# Shaping a nanobody against a SapC family protein

An arginine stands amid hydrophobic side chains at this site on a SapC family protein from Alteromonadales. The binder is a 126-residue nanobody, and both chains are numbered sequentially, without an antibody scheme. Every complex here is a model, and every binding outcome a prediction from it rather than a measurement.

Target: MSNYKALDCVTHQTLKVRNQYGKEFGDNINQVLVFPTEFESLHREYPIFFRHSATAGYYAVCILGFDKSENLFLDNTHWAARYIPAMSMRGPFALQLITNTSDQHTMADPIVMVDIDDARISSEIGEPVFKTHGGYTPYFEQIMQAMQRIHVGSHSAGDFFAMLTKFDLIEPVEIAVNLGQMGTCSMANLFTISRERLAALGAEELHELNGLGLLEHCFAVVSSAGNIAHLVNMKMHSSHSPKL

Starting nanobody: EVQLVESGGGLVQAGDSLRLSCTASGRTLSSAFVAWFRQAPGKEREFVSVINLSDGATDYADSVRGRFSISADSAKNTVYLQMNSLKPEDTAVYYCAVSQLSYRVGPYGERDYLHWGQGTQVTVSS

That arginine, R90, initially meets the nanobody's Y103 and D112 in CDR3. CDR1 and CDR2 gather around the target's T55, and the framework covers its M1. Each round alters the reference, the best design so far. Substitutions are always in the nanobody.

## Round 1: P107G

P107, in CDR3, has no persistent contact with the target. Glycine is predicted to be tolerated, and the reference stays. It finds no partner either, and although contacts with the target's first two residues lapse elsewhere, the rigid proline ring seems dispensable.

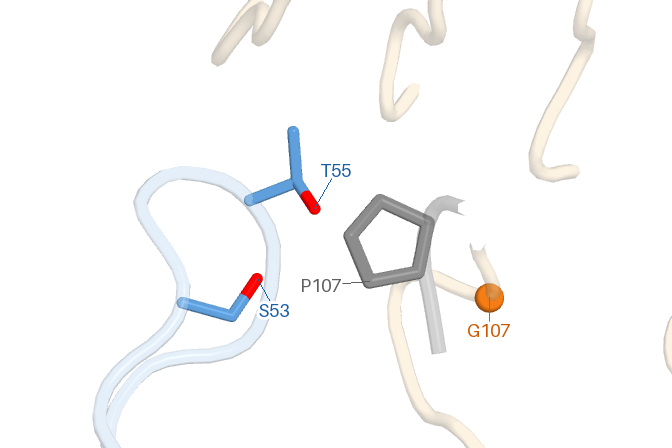
P107G near target S53 and T55, with the old side chain gray, the new one orange and target residues blue, as in all close-ups. Dashes in these pictures mark polar contacts in a single prediction; the text goes by what most predictions agree on, which may be fewer bonds.

## Round 2: V50Y

V50, in CDR2, rests against target T55. With tyrosine, predicted affinity is far lower. No reliable binding pose emerges; perhaps the ring cannot fit a space that suits valine.

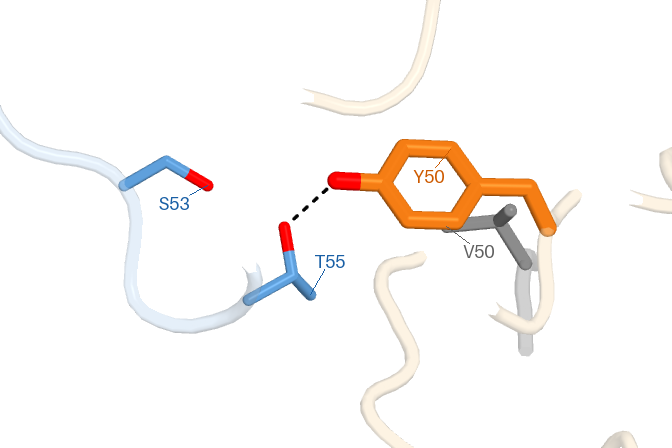
V50Y beside target S53 and T55.

## Round 3: L114F

CDR3's L114 lies against target Y4 and Q96. Phenylalanine is predicted to be damaging. It keeps both partners and also reaches the target's A94 and L95, so contacts alone do not explain the loss.

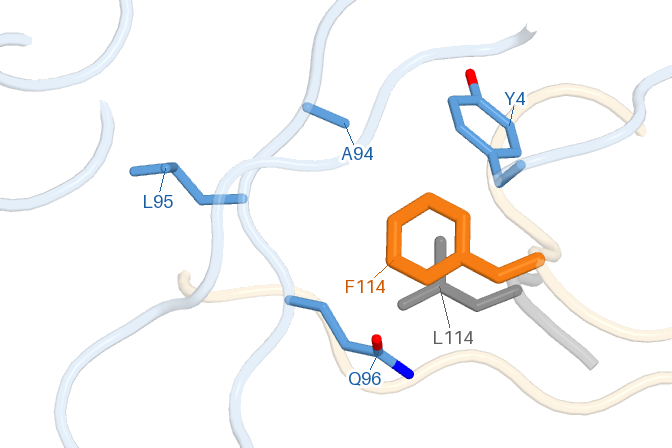
L114F among target Y4, A94, L95 and Q96.

## Round 4: S102D

S102, in CDR3, touches target L97 and H151, while its backbone hydrogen-bonds to L95 and S154. Predicted affinity is higher with aspartate, and this becomes the reference. D102 retains those interactions, nestles against L95 and hydrogen-bonds to H151. The short carboxylate probably engages the histidine without displacing the loop.

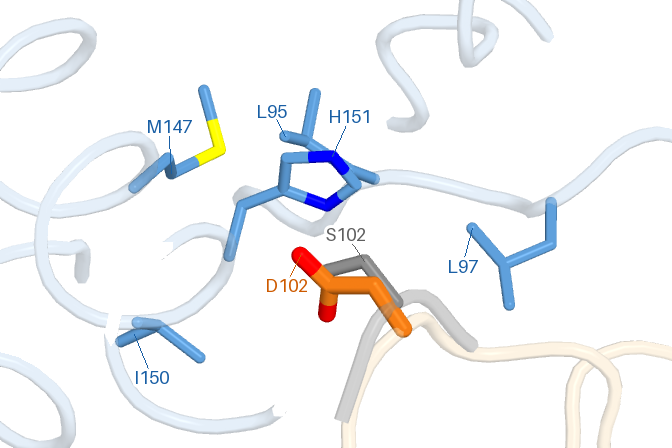
S102D with target L95, L97, I150 and H151.

## Round 5: D102E and Y108R

D102 holds the contacts just described, and Y108, also in CDR3, hydrogen-bonds to target S53 and T55. The pair is predicted to be severely damaging. E102 still bonds to H151 and now to S154 through its side chain, but loses both backbone bonds, while R108 has no stable partner. Either the extra length at 102 or the missing tyrosine could be responsible.

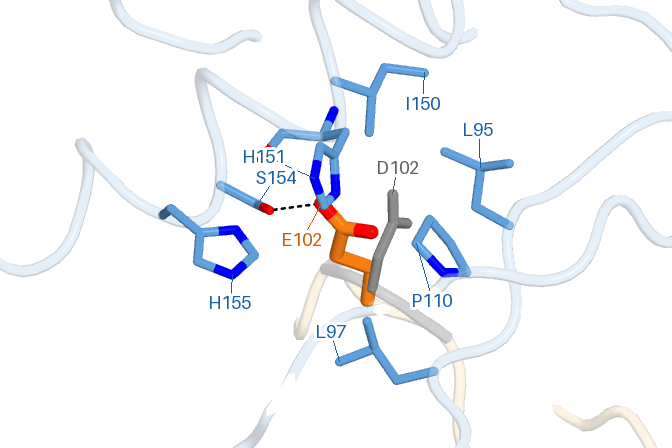
D102E near target L95, L97, H151, S154 and H155.

## Round 6: S30E, Y103H and Y113K

CDR1's S30 grazes target T99 and T101. In CDR3, Y103 sits among the target's L33, F35, M87 and I150 and hydrogen-bonds to R90, while Y113's backbone bonds to S2. Predicted affinity is much lower, with no trustworthy pose. A smaller, more polar histidine may suit that hydrophobic pocket poorly, but the three substitutions cannot be separated.

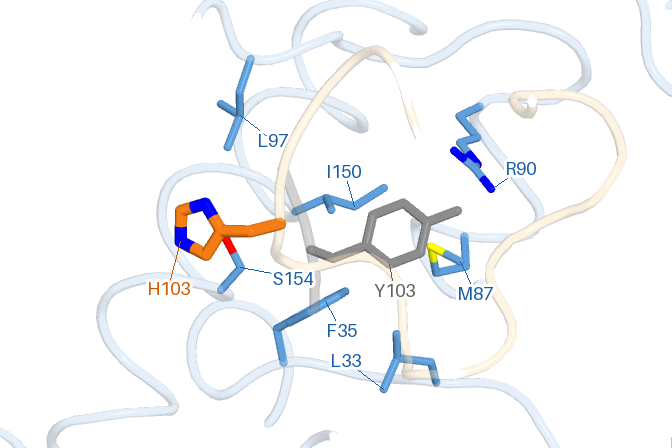
Y103H, laid onto the earlier design's pose, among target L33, F35, M87, R90 and I150.

## Round 7: F33L, A57N and Y113F

F33 in CDR1 and A57 in CDR2 flank target T55, and Y113 bonds to S2. This combination is predicted to be damaging. N57 gains a hydrogen bond to the target's A54 backbone, but L33 falls away from T55 and F113 only skims S2 and Y4. The losses apparently outweigh the new bond.

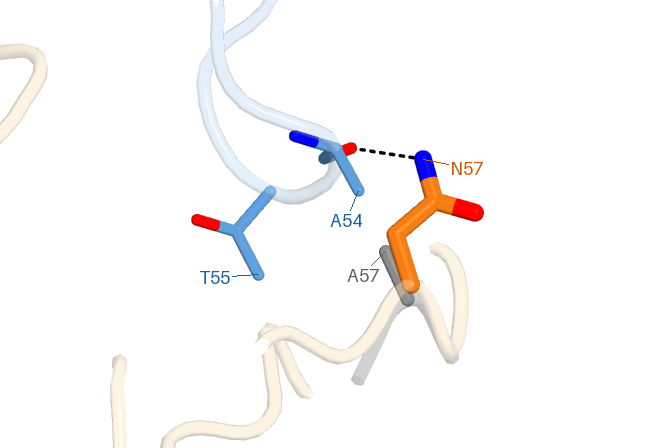
A57N beside target A54 and T55.

## Round 8: Y103F and E110R

Y103 fills the pocket by target R90, and the backbone of CDR3's E110 bonds to S2. Predicted affinity comes out lower. F103 keeps the hydrophobic contacts but lets go of R90, which forms a salt bridge with the nanobody's D112. R110 merely brushes S2, and the nanobody's H115 loses its bond to target Q96. The hydroxyl may matter, though the charge reversal could too.

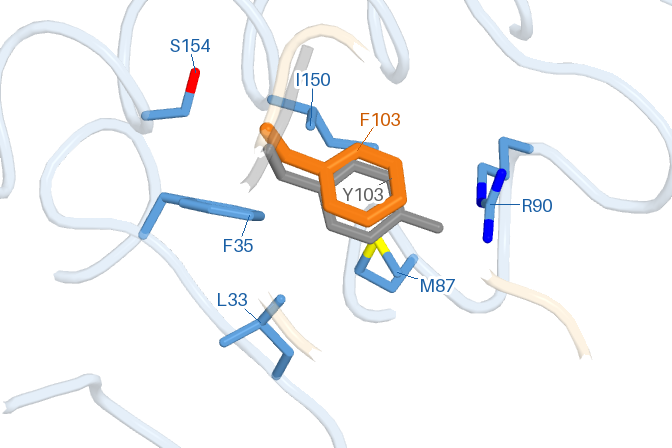
Y103F among target L33, F35, M87, R90 and I150.

## Round 9: L114F

This substitution returns on the D102 background, where L114 still meets target Y4 and Q96. It is again predicted to be damaging. F114 adds target A94, but the nanobody's Y103 parts from R90 and its F33 from T55, despite D112 pairing with R90. The two results suggest that the ring is too bulky here.

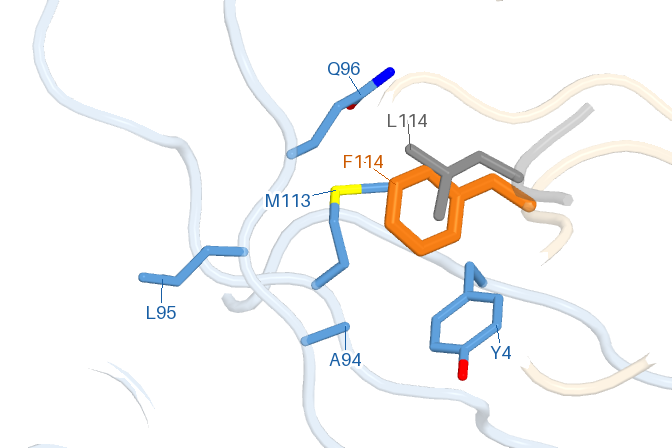
L114F with target Y4, A94, L95, Q96 and M113.

## Round 10: N52M and D102N

N52, in CDR2, hydrogen-bonds to the backbone of target T55, and D102 to H151. Predicted affinity is far lower for the pair. Methionine cannot make asparagine's bond and scarcely reaches T55. N102 loses target H151 and L95, and neighboring Y103 releases R90. Weakening two anchors at once probably explains the size of the drop.

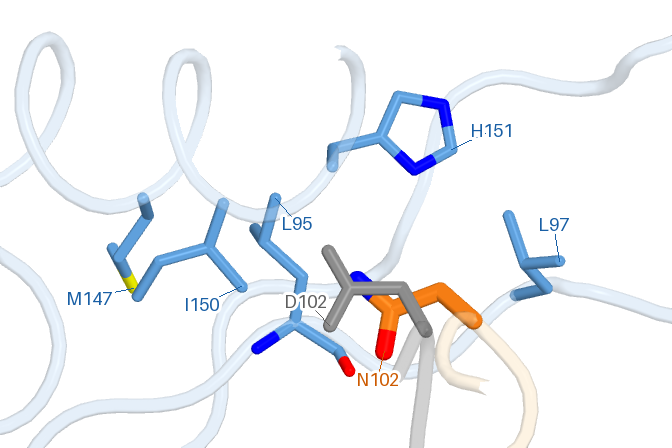
D102N near target L95, L97, I150 and H151.

## Round 11: L29S and R104K

CDR1's L29 has no lasting target contact, and CDR3's R104 just grazes target A56. The pair is predicted to be advantageous and is carried forward. S29 lightly touches target L97 and T99, while K104 stays near A56. The nanobody's R27 gains target I98 and its Q100 adds a bond to the L97 backbone, although D102 loses its backbone bond to L95. The benefit may come indirectly from loop settling, and neither substitution can claim it alone.

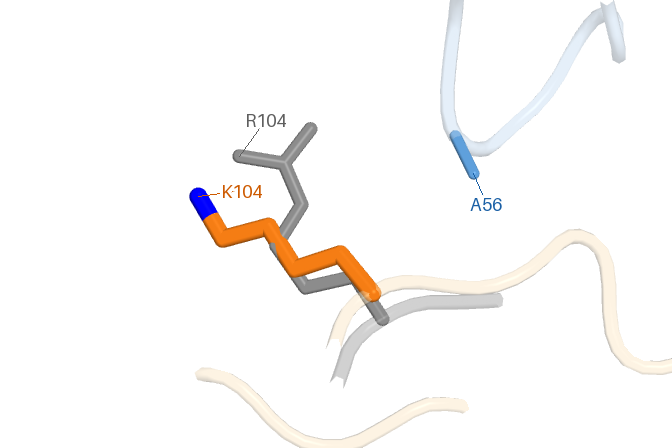
R104K beside target A56.

## Round 12: F33N, Q100Y and V105M

F33 leans on target T55. In CDR3, Q100 hydrogen-bonds to the target's L97 backbone and V105 skims A56. The set is predicted to be strongly damaging. N33 leaves T55, Y100 trades the L97 bonds for contact with Q96, and M105 makes only glancing contacts. The nanobody's N52 also loses its bond to T55, so both patches seem to loosen.

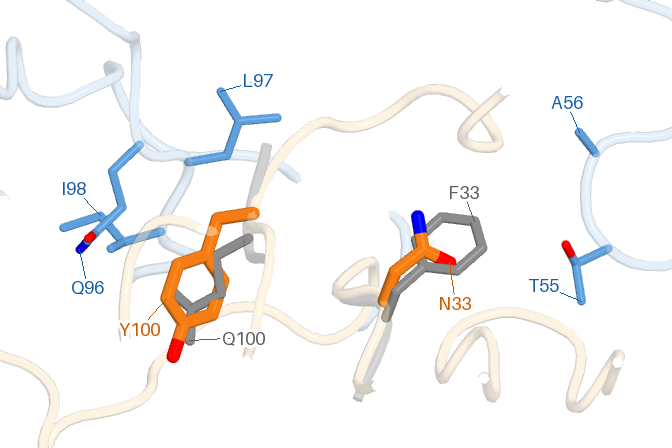
Q100Y and F33N with target T55, A56, Q96, L97 and I98.

## Round 13: S31R, V105P and P107E

CDR1's S31 brushes target L97, V105 brushes A56, and P107 has no regular partner. Predicted affinity is higher, making this the new reference. E107 forms a salt bridge with target R51 and a hydrogen bond to Y59, which also bonds to the nanobody's G106 backbone. R31 lightly touches the target's D103 and M107, and P105 remains by A56. The glutamate is a plausible contributor, perhaps positioned by the proline, but it is not tested alone.

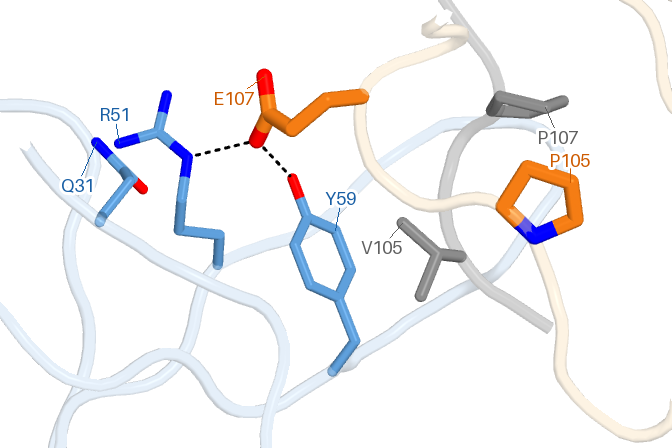
P107E and V105P, with the old binder laid onto the new pose, near target Q31, R51 and Y59.

## Round 14: F33L, D102K and E107D

F33 contacts target T55, D102 bonds to H151, and E107 engages R51 and Y59. Together the substitutions give much lower predicted affinity. L33 hardly reaches T55. K102 regains the backbone bond to L95 but forfeits the bonds to H151 and S154, and D107 appears too short for R51. A new salt bridge from the nanobody's E1 to target K5 does not compensate.

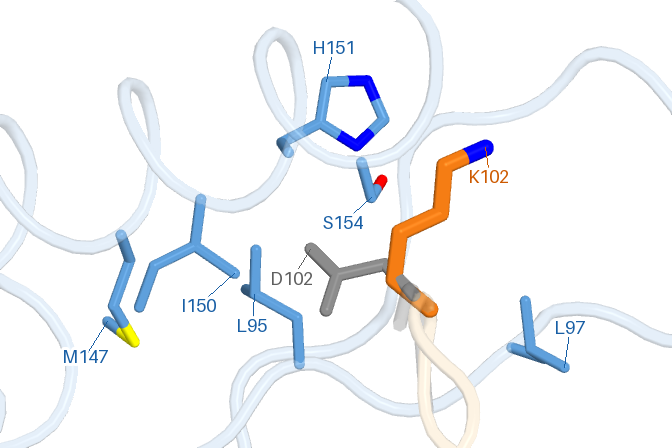
D102K among target L95, L97, I150, H151 and S154.

## Round 15: P105L

P105 makes only slight contact with target A56. Leucine is predicted to be damaging. It skims target S53, T55 and A56, while nearby E107 loses both R51 and Y59. Proline may therefore help by shaping the loop that presents the glutamate.

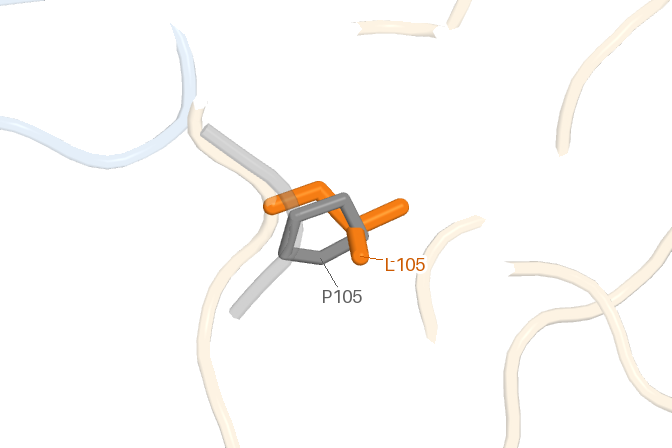
P105L, with no target residue close enough to be drawn.

## Round 16: F33Y

F33 sits against target T55. Adding a hydroxyl leaves predicted affinity lower. Y33 keeps the contact and even hydrogen-bonds to the T55 backbone, while the nanobody's R27 loses target T99. These contacts offer no clear explanation.

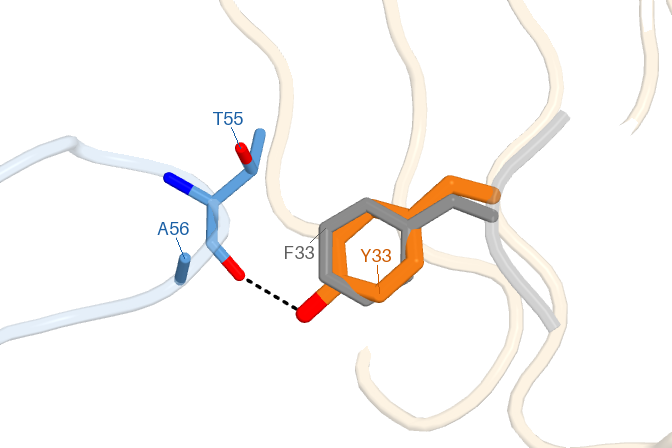
F33Y beside target T55 and A56.

## Round 17: T28I and G106S

CDR1's T28 grazes target T99, and G106's backbone bonds to target Y59. Predicted affinity is essentially unchanged, so the reference stands. I28 has no stable partner, and S106 rests against Y59 in place of the bond. E107's salt bridge to R51 disappears, suggesting that it is not indispensable.

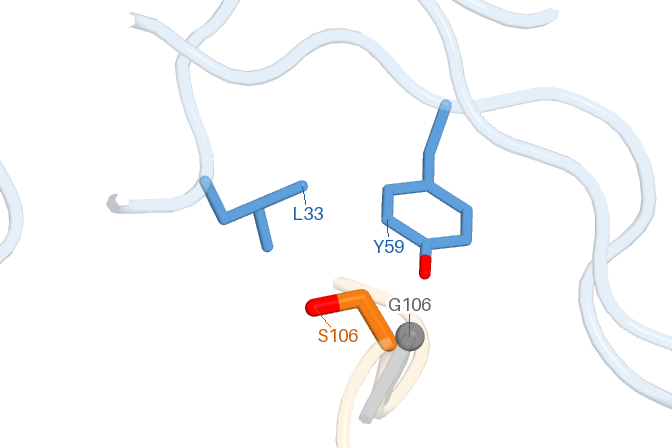
T28I's companion substitution, G106S, near target L33 and Y59.

## The resulting design

The best design is that of round 13, carrying L29S, S31R, S102D, R104K, V105P and P107E. Its modeled interface is confident, and its predicted affinity is far higher than the start's.

Final nanobody: EVQLVESGGGLVQAGDSLRLSCTASGRTSSRAFVAWFRQAPGKEREFVSVINLSDGATDYADSVRGRFSISADSAKNTVYLQMNSLKPEDTAVYYCAVSQLDYKPGEYGERDYLHWGQGTQVTVSS

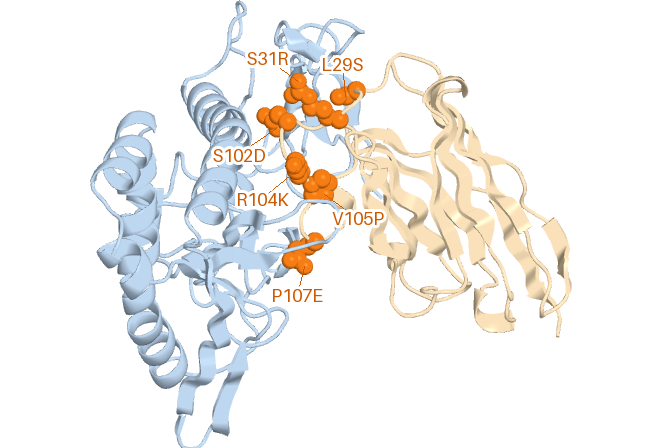
The final complex, target pale blue and binder pale orange, with side chains that differ from the start as orange spheres.

## What this target wants

The predictions favor a CDR3 that places tyrosine 103 in the target's hydrophobic pocket beside R90, and aspartate 102 against its H151. Aspartate is the only gain traced to a single substitution; glutamate, asparagine and lysine there all fare badly, though always alongside other changes. Glutamine 100 holds the target's L97 backbone, and leucine suits position 114. Glutamate 107, with proline at 105, extends the interface to the target's R51 and Y59.

Around target T55, the models prefer the nanobody's original F33, V50 and N52, with Y108 supplying a hydrogen bond. They argue against added bulk at 50 or 114, a hydroxyl at 33, and leucine in place of proline 105. An extra contact is not enough in itself, since several designs gain one and still have lower predicted affinity.